# A nanobody against a bacterial DUF4145 domain-containing protein

Target, a bacterial DUF4145 domain-containing protein: MNTQPSPNFAFLAYHDARLVALATQAEEHFARDPAVTLFKLRQFGEVLAKRAAAKVALFVDPDEKQQFLIDRLFDRGAIGATQKQLFHDLRRVGNAAVHEDRGDHAEALHQLRMARELAVWFQRKVDSDYFEEG

Starting nanobody binder (numbered sequentially, not by an antibody scheme): EVQLQASGGGFVQPGGSLRLSCAASGSLTKSDEWGWFRQAPGKEREFVSAIENGREVISYYADSVKGRFTISRDNSKNTVYLQMNSLRAEDTATYYCAPMYSRYVRSDYDYWGQGTQVTVSS

Folding the sequences together gives this model.
């Protein structure tokens, strides 16, 4: 119950509180259960991709698989090659967590870093578009 | 050839402090992600702290050490530190440092080295 929003992701609260909640939970689980961290980061990537789609008015079927959404975002120019790879890494690693050694802190730490890179990218993109809303 | 050397352990009274160091050589000198782990006799190795030094420096701590331990990195020396304050008997363990690469670039964790013993006892 003692959970404060992650300072590393708190700037996303203005856009979608779920992003902050998922990232906070990912960080909270990191020390004891890095597999849960990876699962939470997969969910974080799903929510963020949908937020990015909304920013460019791209329709997303609620049942669309994350893989196809990421590819459509890239094909439409909404994300670059770097973001596409980061989104897919979160998806693939989260899906594969059950196949690998449980509690792999190295993978979870790296994916926390990559999720932060995506969060910073999203904030910068929104700041640019937000400035243009008159 | 890859070598990890954790050092700085010793005997200390409860409430005391120690500073551990971890130096890396070879391909590991380029890692931006480092961790400290510890293992007490008869127990499984457990996570202590991690640092990522990408765009910004971000640190993580096990609940049992949060507020007492501080991880840091000297960017110029490829050395990671663990400052341990307010030490308790339950902190007694062999401490290991490790690079925390994505597993896509690592083959295993056998590079833990000998570690450094920390013993907290009155």
């Amino acid at each position: 119950m003692n959970t404060q929003p992650s300072p590393n992701f708190a700037f996303l609260a203005y856009h979608d509180a779920r992003l902050v909640a998922l990232a906070t939970q990912a960080e909270e689980h990191f020390a004891r259960d890095p597999a849960v961290t990876l699962f939470k980061l997969r969910q974080f990537g799903e929510v963020l991709a949908k937020r990015a789609a909304a920013k460019v008015a791209l329709f997303v079927d609620p049942d669309e698989k994350q893989q196809f959404l990421i590819d459509r975002l890239f094909d439409r120019g909404a994300i670059g090659a770097t973001q596409k790879q980061l989104f897919h890494d979160l998806r693939r690693v989260g899906n594969a967590a059950v196949h690998e050694d449980r509690g792999d802190h190295a993978e979870a730490l790296h994916q926390l870093r990559m999720a932060r890179e995506l969060a910073v990218w999203f904030q910068r993109k929104v700041d640019s578009d937000y400035f243009e809303e008159g | 050839e890859v070598q990890l050397q954790a050092s700085g352990g010793g005997f200390v009274q409860p409430g005391g402090s120690l500073r551990l160091s971890c130096a890396a050589s070879g391909s590991l000198t380029k890692s931006d992600e480092w961790g400290w782990f510890r293992q007490a006799p008869g127990k499984e190795r457990e996570f202590v702290s991690a640092i990522e030094n990408g765009r910004e420096v971000i640190s993580y701590y096990a609940d049992s050490v949060k507020g007492r331990f501080t991880i840091s990195r000297d960017n110029s020396k490829n050395t990671v530190y663990l400052q341990m304050n307010s030490l308790r008997a339950e902190d007694t363990a062999t401490y290991y440092c490790a690079p925390m690469y994505s597993r896509y670039v690592r083959s295993d964790y056998d590079y833990w080295g000998q570690g450094t013993q920390v013993t907290v006892s009155s």

All structures and binding effects described here were computed rather than measured, and they may be mistaken.

## The CDR2 and CDR3 loops

The first variant carried p.Arg55Asp in CDR2, where the binder's arginine formed a salt bridge with target Glu117 and lay near the like charge of target Arg124. The change was predicted to destabilize the complex. No reliable binding mode emerged, probably because the charge reversal turned attraction to Glu117 into repulsion.

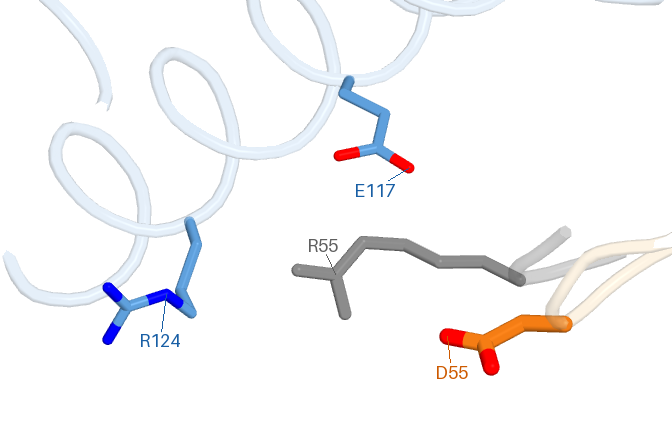
The change p.Arg55Asp near target Glu117 and Arg124, with the old side chain gray, the new one orange and target residues blue. These views use one predicted model apiece and draw its polar contacts as dashes; a bond that most other predictions lack is treated as absent in the text.

Next, p.Ile58Met was paired with p.Tyr104Ser. Binder Ile58 in CDR2 rested against target Asn8 and Arg116, while Tyr104 in CDR3 had no persistent partner. Predicted stability was essentially unchanged, so the starting design remained the incumbent, the best design so far. Met58 kept both contacts, and Ser104 made none. Elsewhere, binder Glu52 reached target Leu109, and binder Glu33 stopped packing against target Arg113.

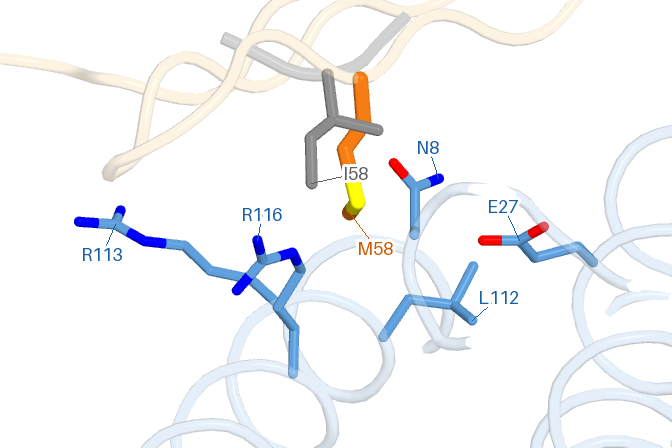
The change p.Ile58Met among target Asn8, Glu27, Leu112, Arg113 and Arg116.

The change p.Tyr104Ser was then tested alone, again removing a ring with no steady hold on the target. It was predicted to destabilize the complex greatly. The binder's placement became uncertain, which the contacts did not explain. The contrast with the previous variant suggested that Met58 had offset the loss.

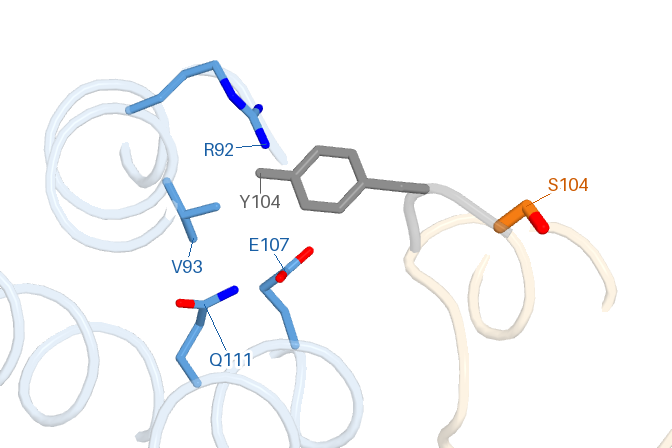
The change p.Tyr104Ser, overlaid on the incumbent's pose, with target Arg92, Val93, Glu107 and Gln111.

The neighbouring change p.Arg103Ile replaced another binder residue without a lasting target contact. Destabilization was predicted, and the binder found no dependable position. No lost contact accounted for this, although a positive charge may have suited the nearby acidic residues of the target better than a hydrophobic group did.

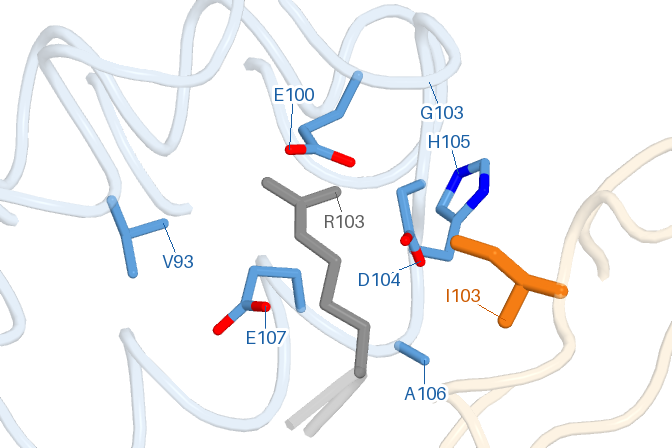
The change p.Arg103Ile, overlaid on the incumbent's pose, near target Glu100, Asp104 and Glu107.

In CDR2, p.Gly54Pro altered a glycine that only grazed target Arg113. The variant was predicted to destabilize the complex severely. Its docking was unresolved. Glycine permits backbone angles that other residues resist, and the loop may have needed that freedom.

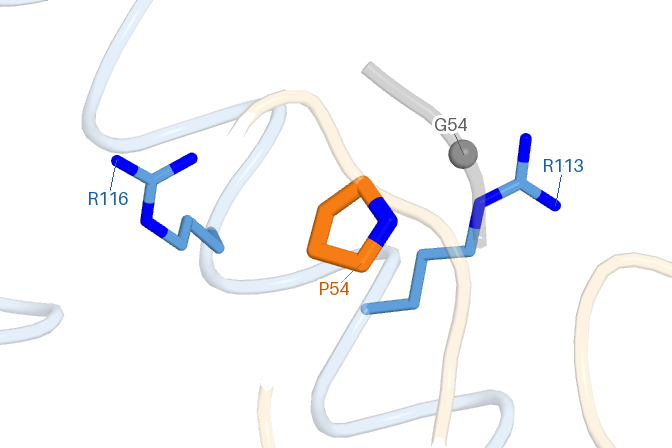
The change p.Gly54Pro beside target Arg113 and Arg116.

## The helix face around target Leu109

Binder Glu33 in CDR1, replaced in p.Glu33Thr, lay against target Leu109, His110 and Arg113, with a hydrogen bond to the histidine and a salt bridge to the arginine. A large loss of stability was predicted. No trustworthy arrangement remained to inspect, so the cause could have been the lost bonds or threonine's branched shape.

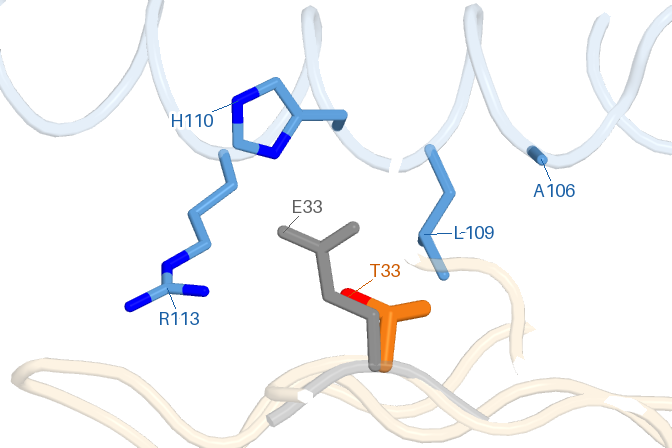
The change p.Glu33Thr, overlaid on the incumbent's pose, with target Ala106, Leu109, His110 and Arg113.

Two CDR3 changes came together in p.Met100Phe and p.Tyr101Gln. The methionine nestled against target His105, Ala106 and Leu109, while the tyrosine brushed target Ala106 and Glu107. The pair was predicted to destabilize the complex strongly. The partners could not be placed with confidence. A rigid ring may have fitted poorly where flexible methionine lay, but neither change was tested alone.

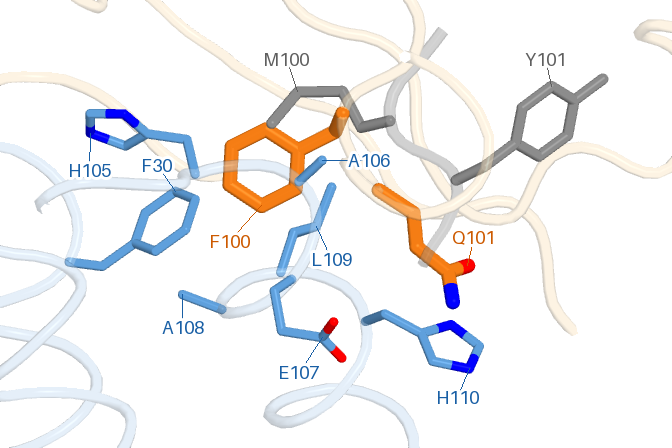
The changes p.Met100Phe and p.Tyr101Gln, overlaid on the incumbent's pose, near target Phe30, His105, Ala106, Glu107 and Leu109.

Another variant joined p.Glu52Pro, at a CDR2 residue leaning on target Arg113, with p.Tyr104Val, at the CDR3 tyrosine that lacked a steady partner. Together they were predicted to destabilize the complex. No clear binding mode survived. Proline could have distorted CDR2, and replacing Tyr104 had already proved costly once, so either might have been responsible.

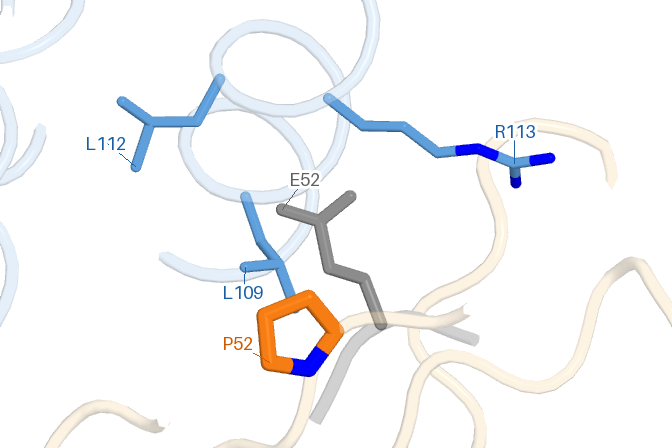
The change p.Glu52Pro with target Leu109, Leu112 and Arg113.

The change p.Glu33Ser returned to the binder glutamate that touched target Leu109 and bonded to target His110 and Arg113. It was predicted to stabilize the complex, and this variant became the incumbent. Ser33 only skimmed Leu109 and Arg113, so the glutamate's bonds were evidently dispensable. A small, unbranched residue may have let the surfaces settle together, whereas threonine's extra methyl group may have got in the way.

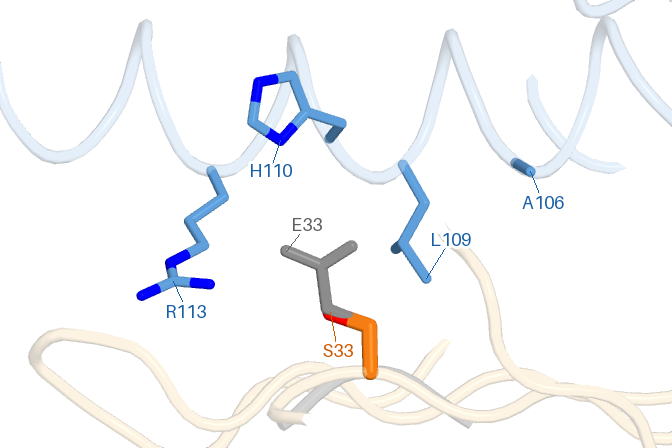
The change p.Glu33Ser facing target Ala106, Leu109, His110 and Arg113.

## The stretch from target Glu107 to Glu117

On the Ser33 incumbent, p.Glu52Val and p.Glu56Gln removed two CDR2 charges. Glu52 lay against target Leu109 and Arg113, and Glu56 formed a salt bridge with target Arg116. The pair was predicted to leave stability about the same and was not retained. Val52 kept both contacts, and Gln56 hydrogen-bonded to Arg116. Binder Tyr60 gained a hydrogen bond to target Glu27, while binder Arg55 lost hold of target Glu117 and Val120. Gains and losses may have cancelled.

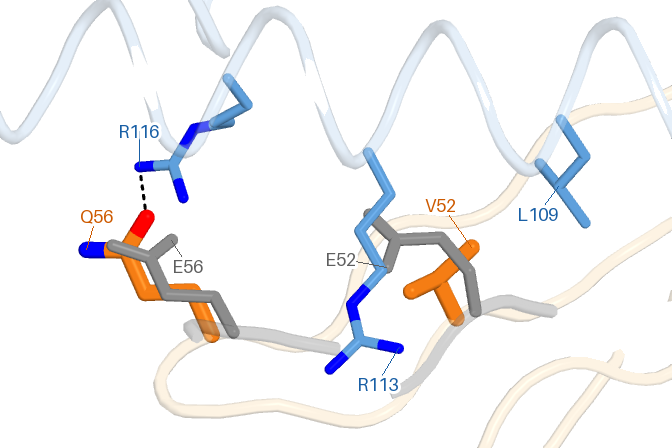
The changes p.Glu52Val and p.Glu56Gln with target Leu109, Arg113 and Arg116.

The following variant combined p.Gly54Tyr with p.Tyr101Pro. Binder Gly54 now had no consistent target contact, and Tyr101 lightly touched target Ala106 and Glu107. The prediction was a much less stable complex. The binder's orientation was undetermined. Both changes restricted a loop backbone, so neither could be singled out, although the result fitted a need for glycine at position 54.

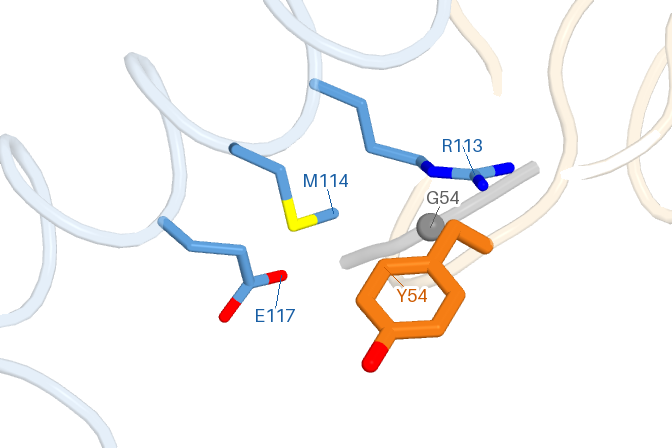
The change p.Gly54Tyr near target Arg113, Met114 and Glu117.

Then came p.Glu56Val and p.Ser102Pro. Binder Glu56 was paired with target Arg116, while Ser102 in CDR3 hydrogen-bonded to target Glu107 and touched target His110. These changes were predicted to stabilize the complex, and both entered the incumbent. Val56 made only glancing contact with Arg116, and Pro102 kept the His110 contact. Binder Phe37, Arg55 and Tyr104 lost contacts with target His105, Val120 and Val93, respectively, the last having appeared since the starting design. The contacts did not explain the gain; a stiffer CDR3 or a lower cost of shedding water at position 56 might have contributed.

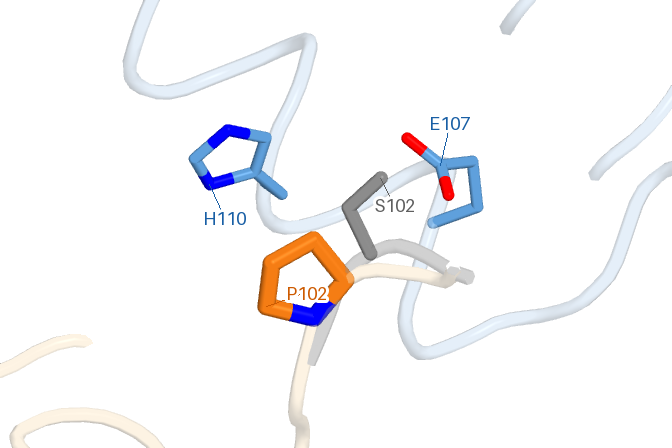
The change p.Ser102Pro beside target Glu107 and His110.

In the variant with p.Asp32Asn and p.Tyr101Ile, the original CDR1 aspartate had packed against target Arg113 and formed a salt bridge with it, and the tyrosine had skimmed target Ala106 and Glu107. Little change in stability was predicted, and the incumbent stood. Asn32 merely brushed Arg113, as Ile101 did Ala106. The salt bridge seemed expendable, unless isoleucine compensated for its loss.

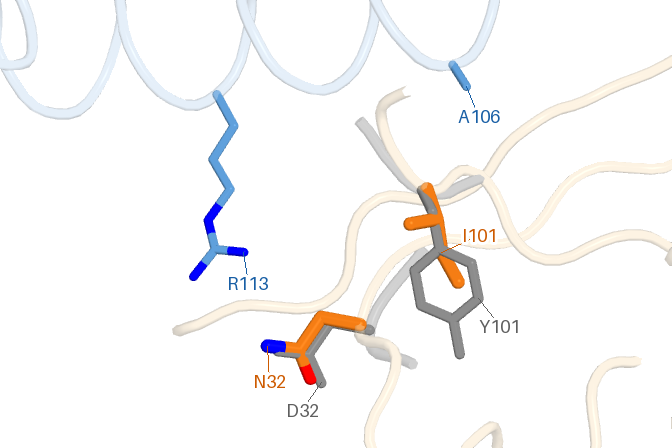
The changes p.Asp32Asn and p.Tyr101Ile with target Ala106 and Arg113.

The change p.Ile58Met was now tried by itself, at a binder isoleucine whose only firm contact was target Asn8. It was predicted to stabilize the complex and was carried forward. Met58 kept Asn8 and reached target Leu112, while binder Glu52 gained contact with target Leu109 and binder Val56 with target Arg116. The longer, more flexible side chain probably filled this partly hydrophobic site better, in keeping with its apparent compensation for p.Tyr104Ser earlier.

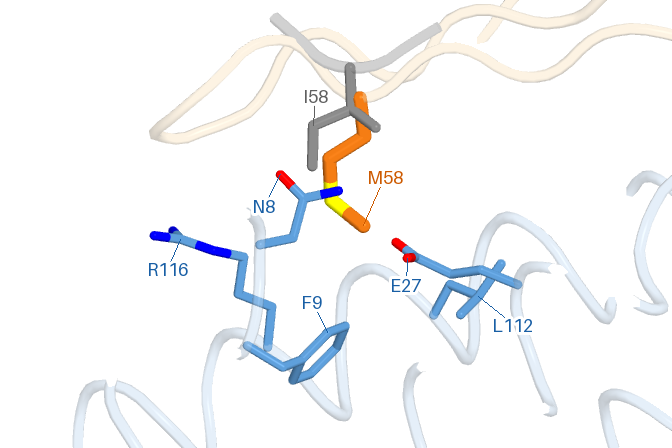
The change p.Ile58Met among target Asn8, Phe9, Glu27, Leu112 and Arg116.

Next, p.Ile51Leu accompanied the reversion p.Pro102Ser. Binder Ile51 in CDR2 was at the fringe of target Leu109, and Pro102 rested on target His110. The pair was predicted neither to stabilize nor to destabilize the complex appreciably, and it was set aside. Leu51 remained peripheral, while Ser102 traded the His110 contact for a hydrogen bond to target Glu107. Position 102 thus appeared to accept either solution.

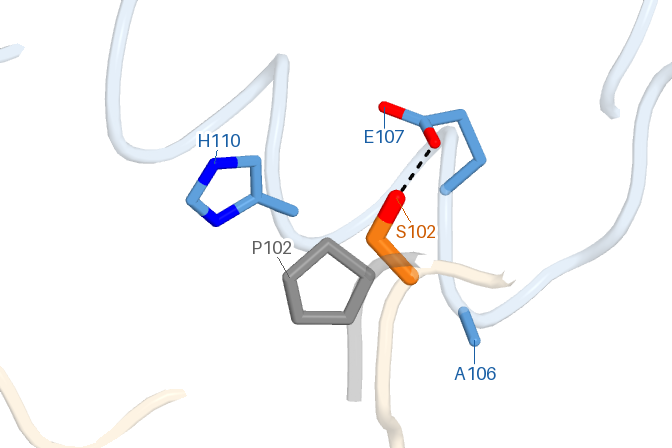
The change p.Pro102Ser with target Ala106, Glu107 and His110.

## The contacts at target Ala106, Leu109 and Arg113

The changes p.Ser33Leu and p.Tyr101Gln replaced binder residues that lightly touched target Leu109 and Ala106, respectively. This variant was predicted to destabilize the complex. Leu33 pressed against target Leu109 and His110, and Gln101 stayed marginal, but binder Arg55 lost its salt bridge to target Glu117. Added bulk at position 33 may have shifted the binder, although the glutamine's share was not isolated.

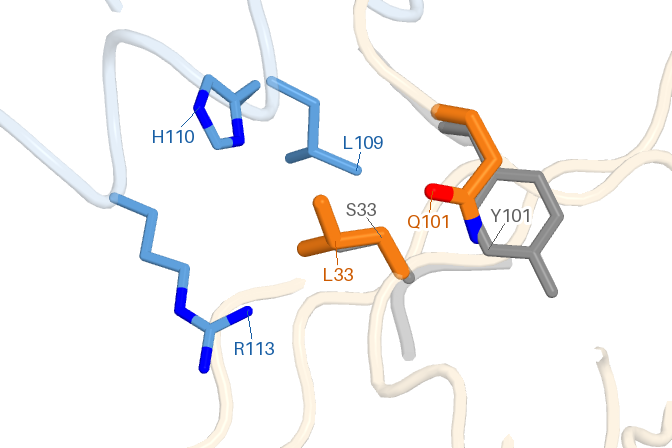
The changes p.Ser33Leu and p.Tyr101Gln with target Leu109, His110 and Arg113.

The single change p.Ser33Thr added a methyl group to the serine that grazed target Leu109. It was predicted to destabilize the complex sharply. Thr33 packed more firmly against Leu109, yet the bridge from binder Arg55 to target Glu117 again disappeared. Threonine had now fared badly in two backgrounds, and worse than the longer glutamate, which suggested that branching close to the backbone mattered more than size alone.

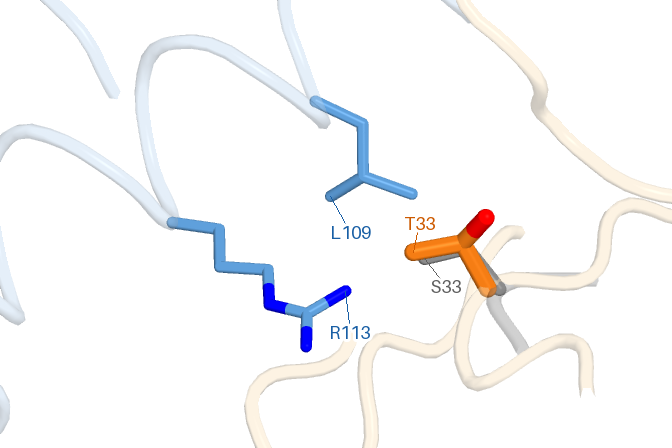
The change p.Ser33Thr beside target Leu109 and Arg113.

A further variant combined p.Glu52Ala with p.Tyr101Lys. Binder Glu52 lay against target Leu109 and Arg113 and by now formed a salt bridge with the latter, while Tyr101 skimmed target Ala106. The pair was predicted to stabilize the complex and became the incumbent. Ala52 kept both packing contacts without the bridge, and Lys101 only brushed Ala106. Alanine may have avoided burying a charge, or lysine may have felt a distant attraction to target Glu107; their contributions were not separated.

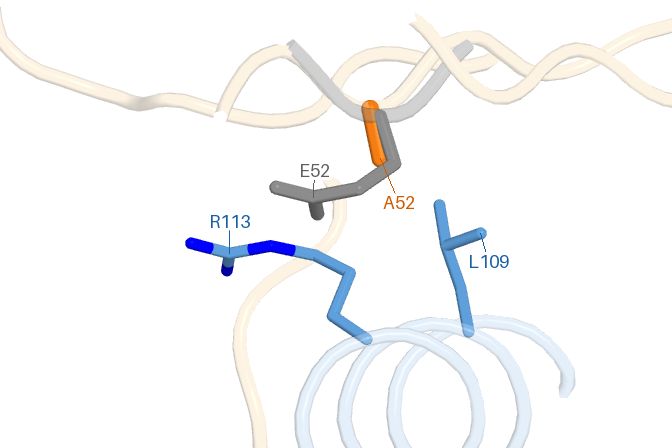
The change p.Glu52Ala with target Leu109 and Arg113.

## The interface as a whole

That variant was the best overall. It carried p.Glu33Ser, p.Glu52Ala, p.Glu56Val, p.Ile58Met, p.Tyr101Lys and p.Ser102Pro, and it was predicted to form a far more stable complex than the starting design, with a confidently modelled interface.

Final nanobody: EVQLQASGGGFVQPGGSLRLSCAASGSLTKSDSWGWFRQAPGKEREFVSAIANGRVVMSYYADSVKGRFTISRDNSKNTVYLQMNSLRAEDTATYYCAPMKPRYVRSDYDYWGQGTQVTVSS

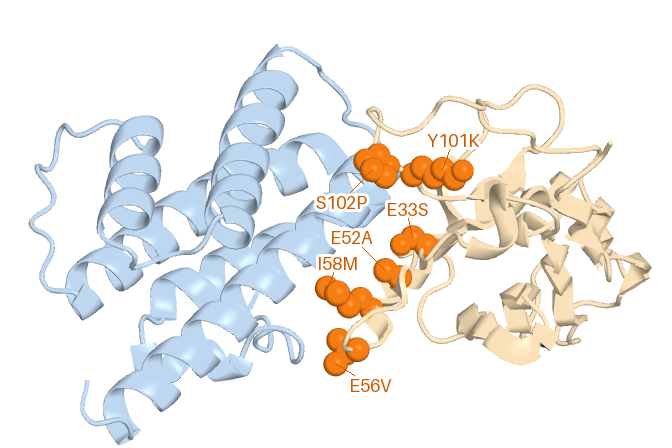
The whole final complex, with the target pale blue, the binder pale orange and side chains that differ from the start as orange spheres.

The predictions favored a hydrophobic centre on the target's helices. Binder Phe47, Ala50 and Tyr60 covered target Phe30, with Tyr60 also hydrogen-bonding to target Glu27, although these binder positions were never varied. Flexible methionines suited both flanks: binder Met100 lay against target His105, Ala106 and Leu109, and binder Met58 against target Asn8, Leu112, Arg113 and Arg116.

Around that centre, the final model paired binder Arg55 with target Glu117, binder Arg103 and Arg106 with target Asp104, binder Asp32 with target Arg113, and binder Glu44 with target Arg102. The predictions supported keeping the arginines at binder positions 55 and 103. They did not reward every salt bridge, since the best design had small, uncharged Ser33, Ala52 and Val56 where glutamates had faced target Arg113 and Arg116.

Binder position 101 tolerated several side chains, and position 102 took proline or serine. The predictions favored retaining Gly54 and Tyr104, despite their sparse contacts. They argued against an acid at position 55, against threonine at position 33 and, less certainly because these came with other changes, against leucine at 33, phenylalanine at 100 and proline at 52 or 101.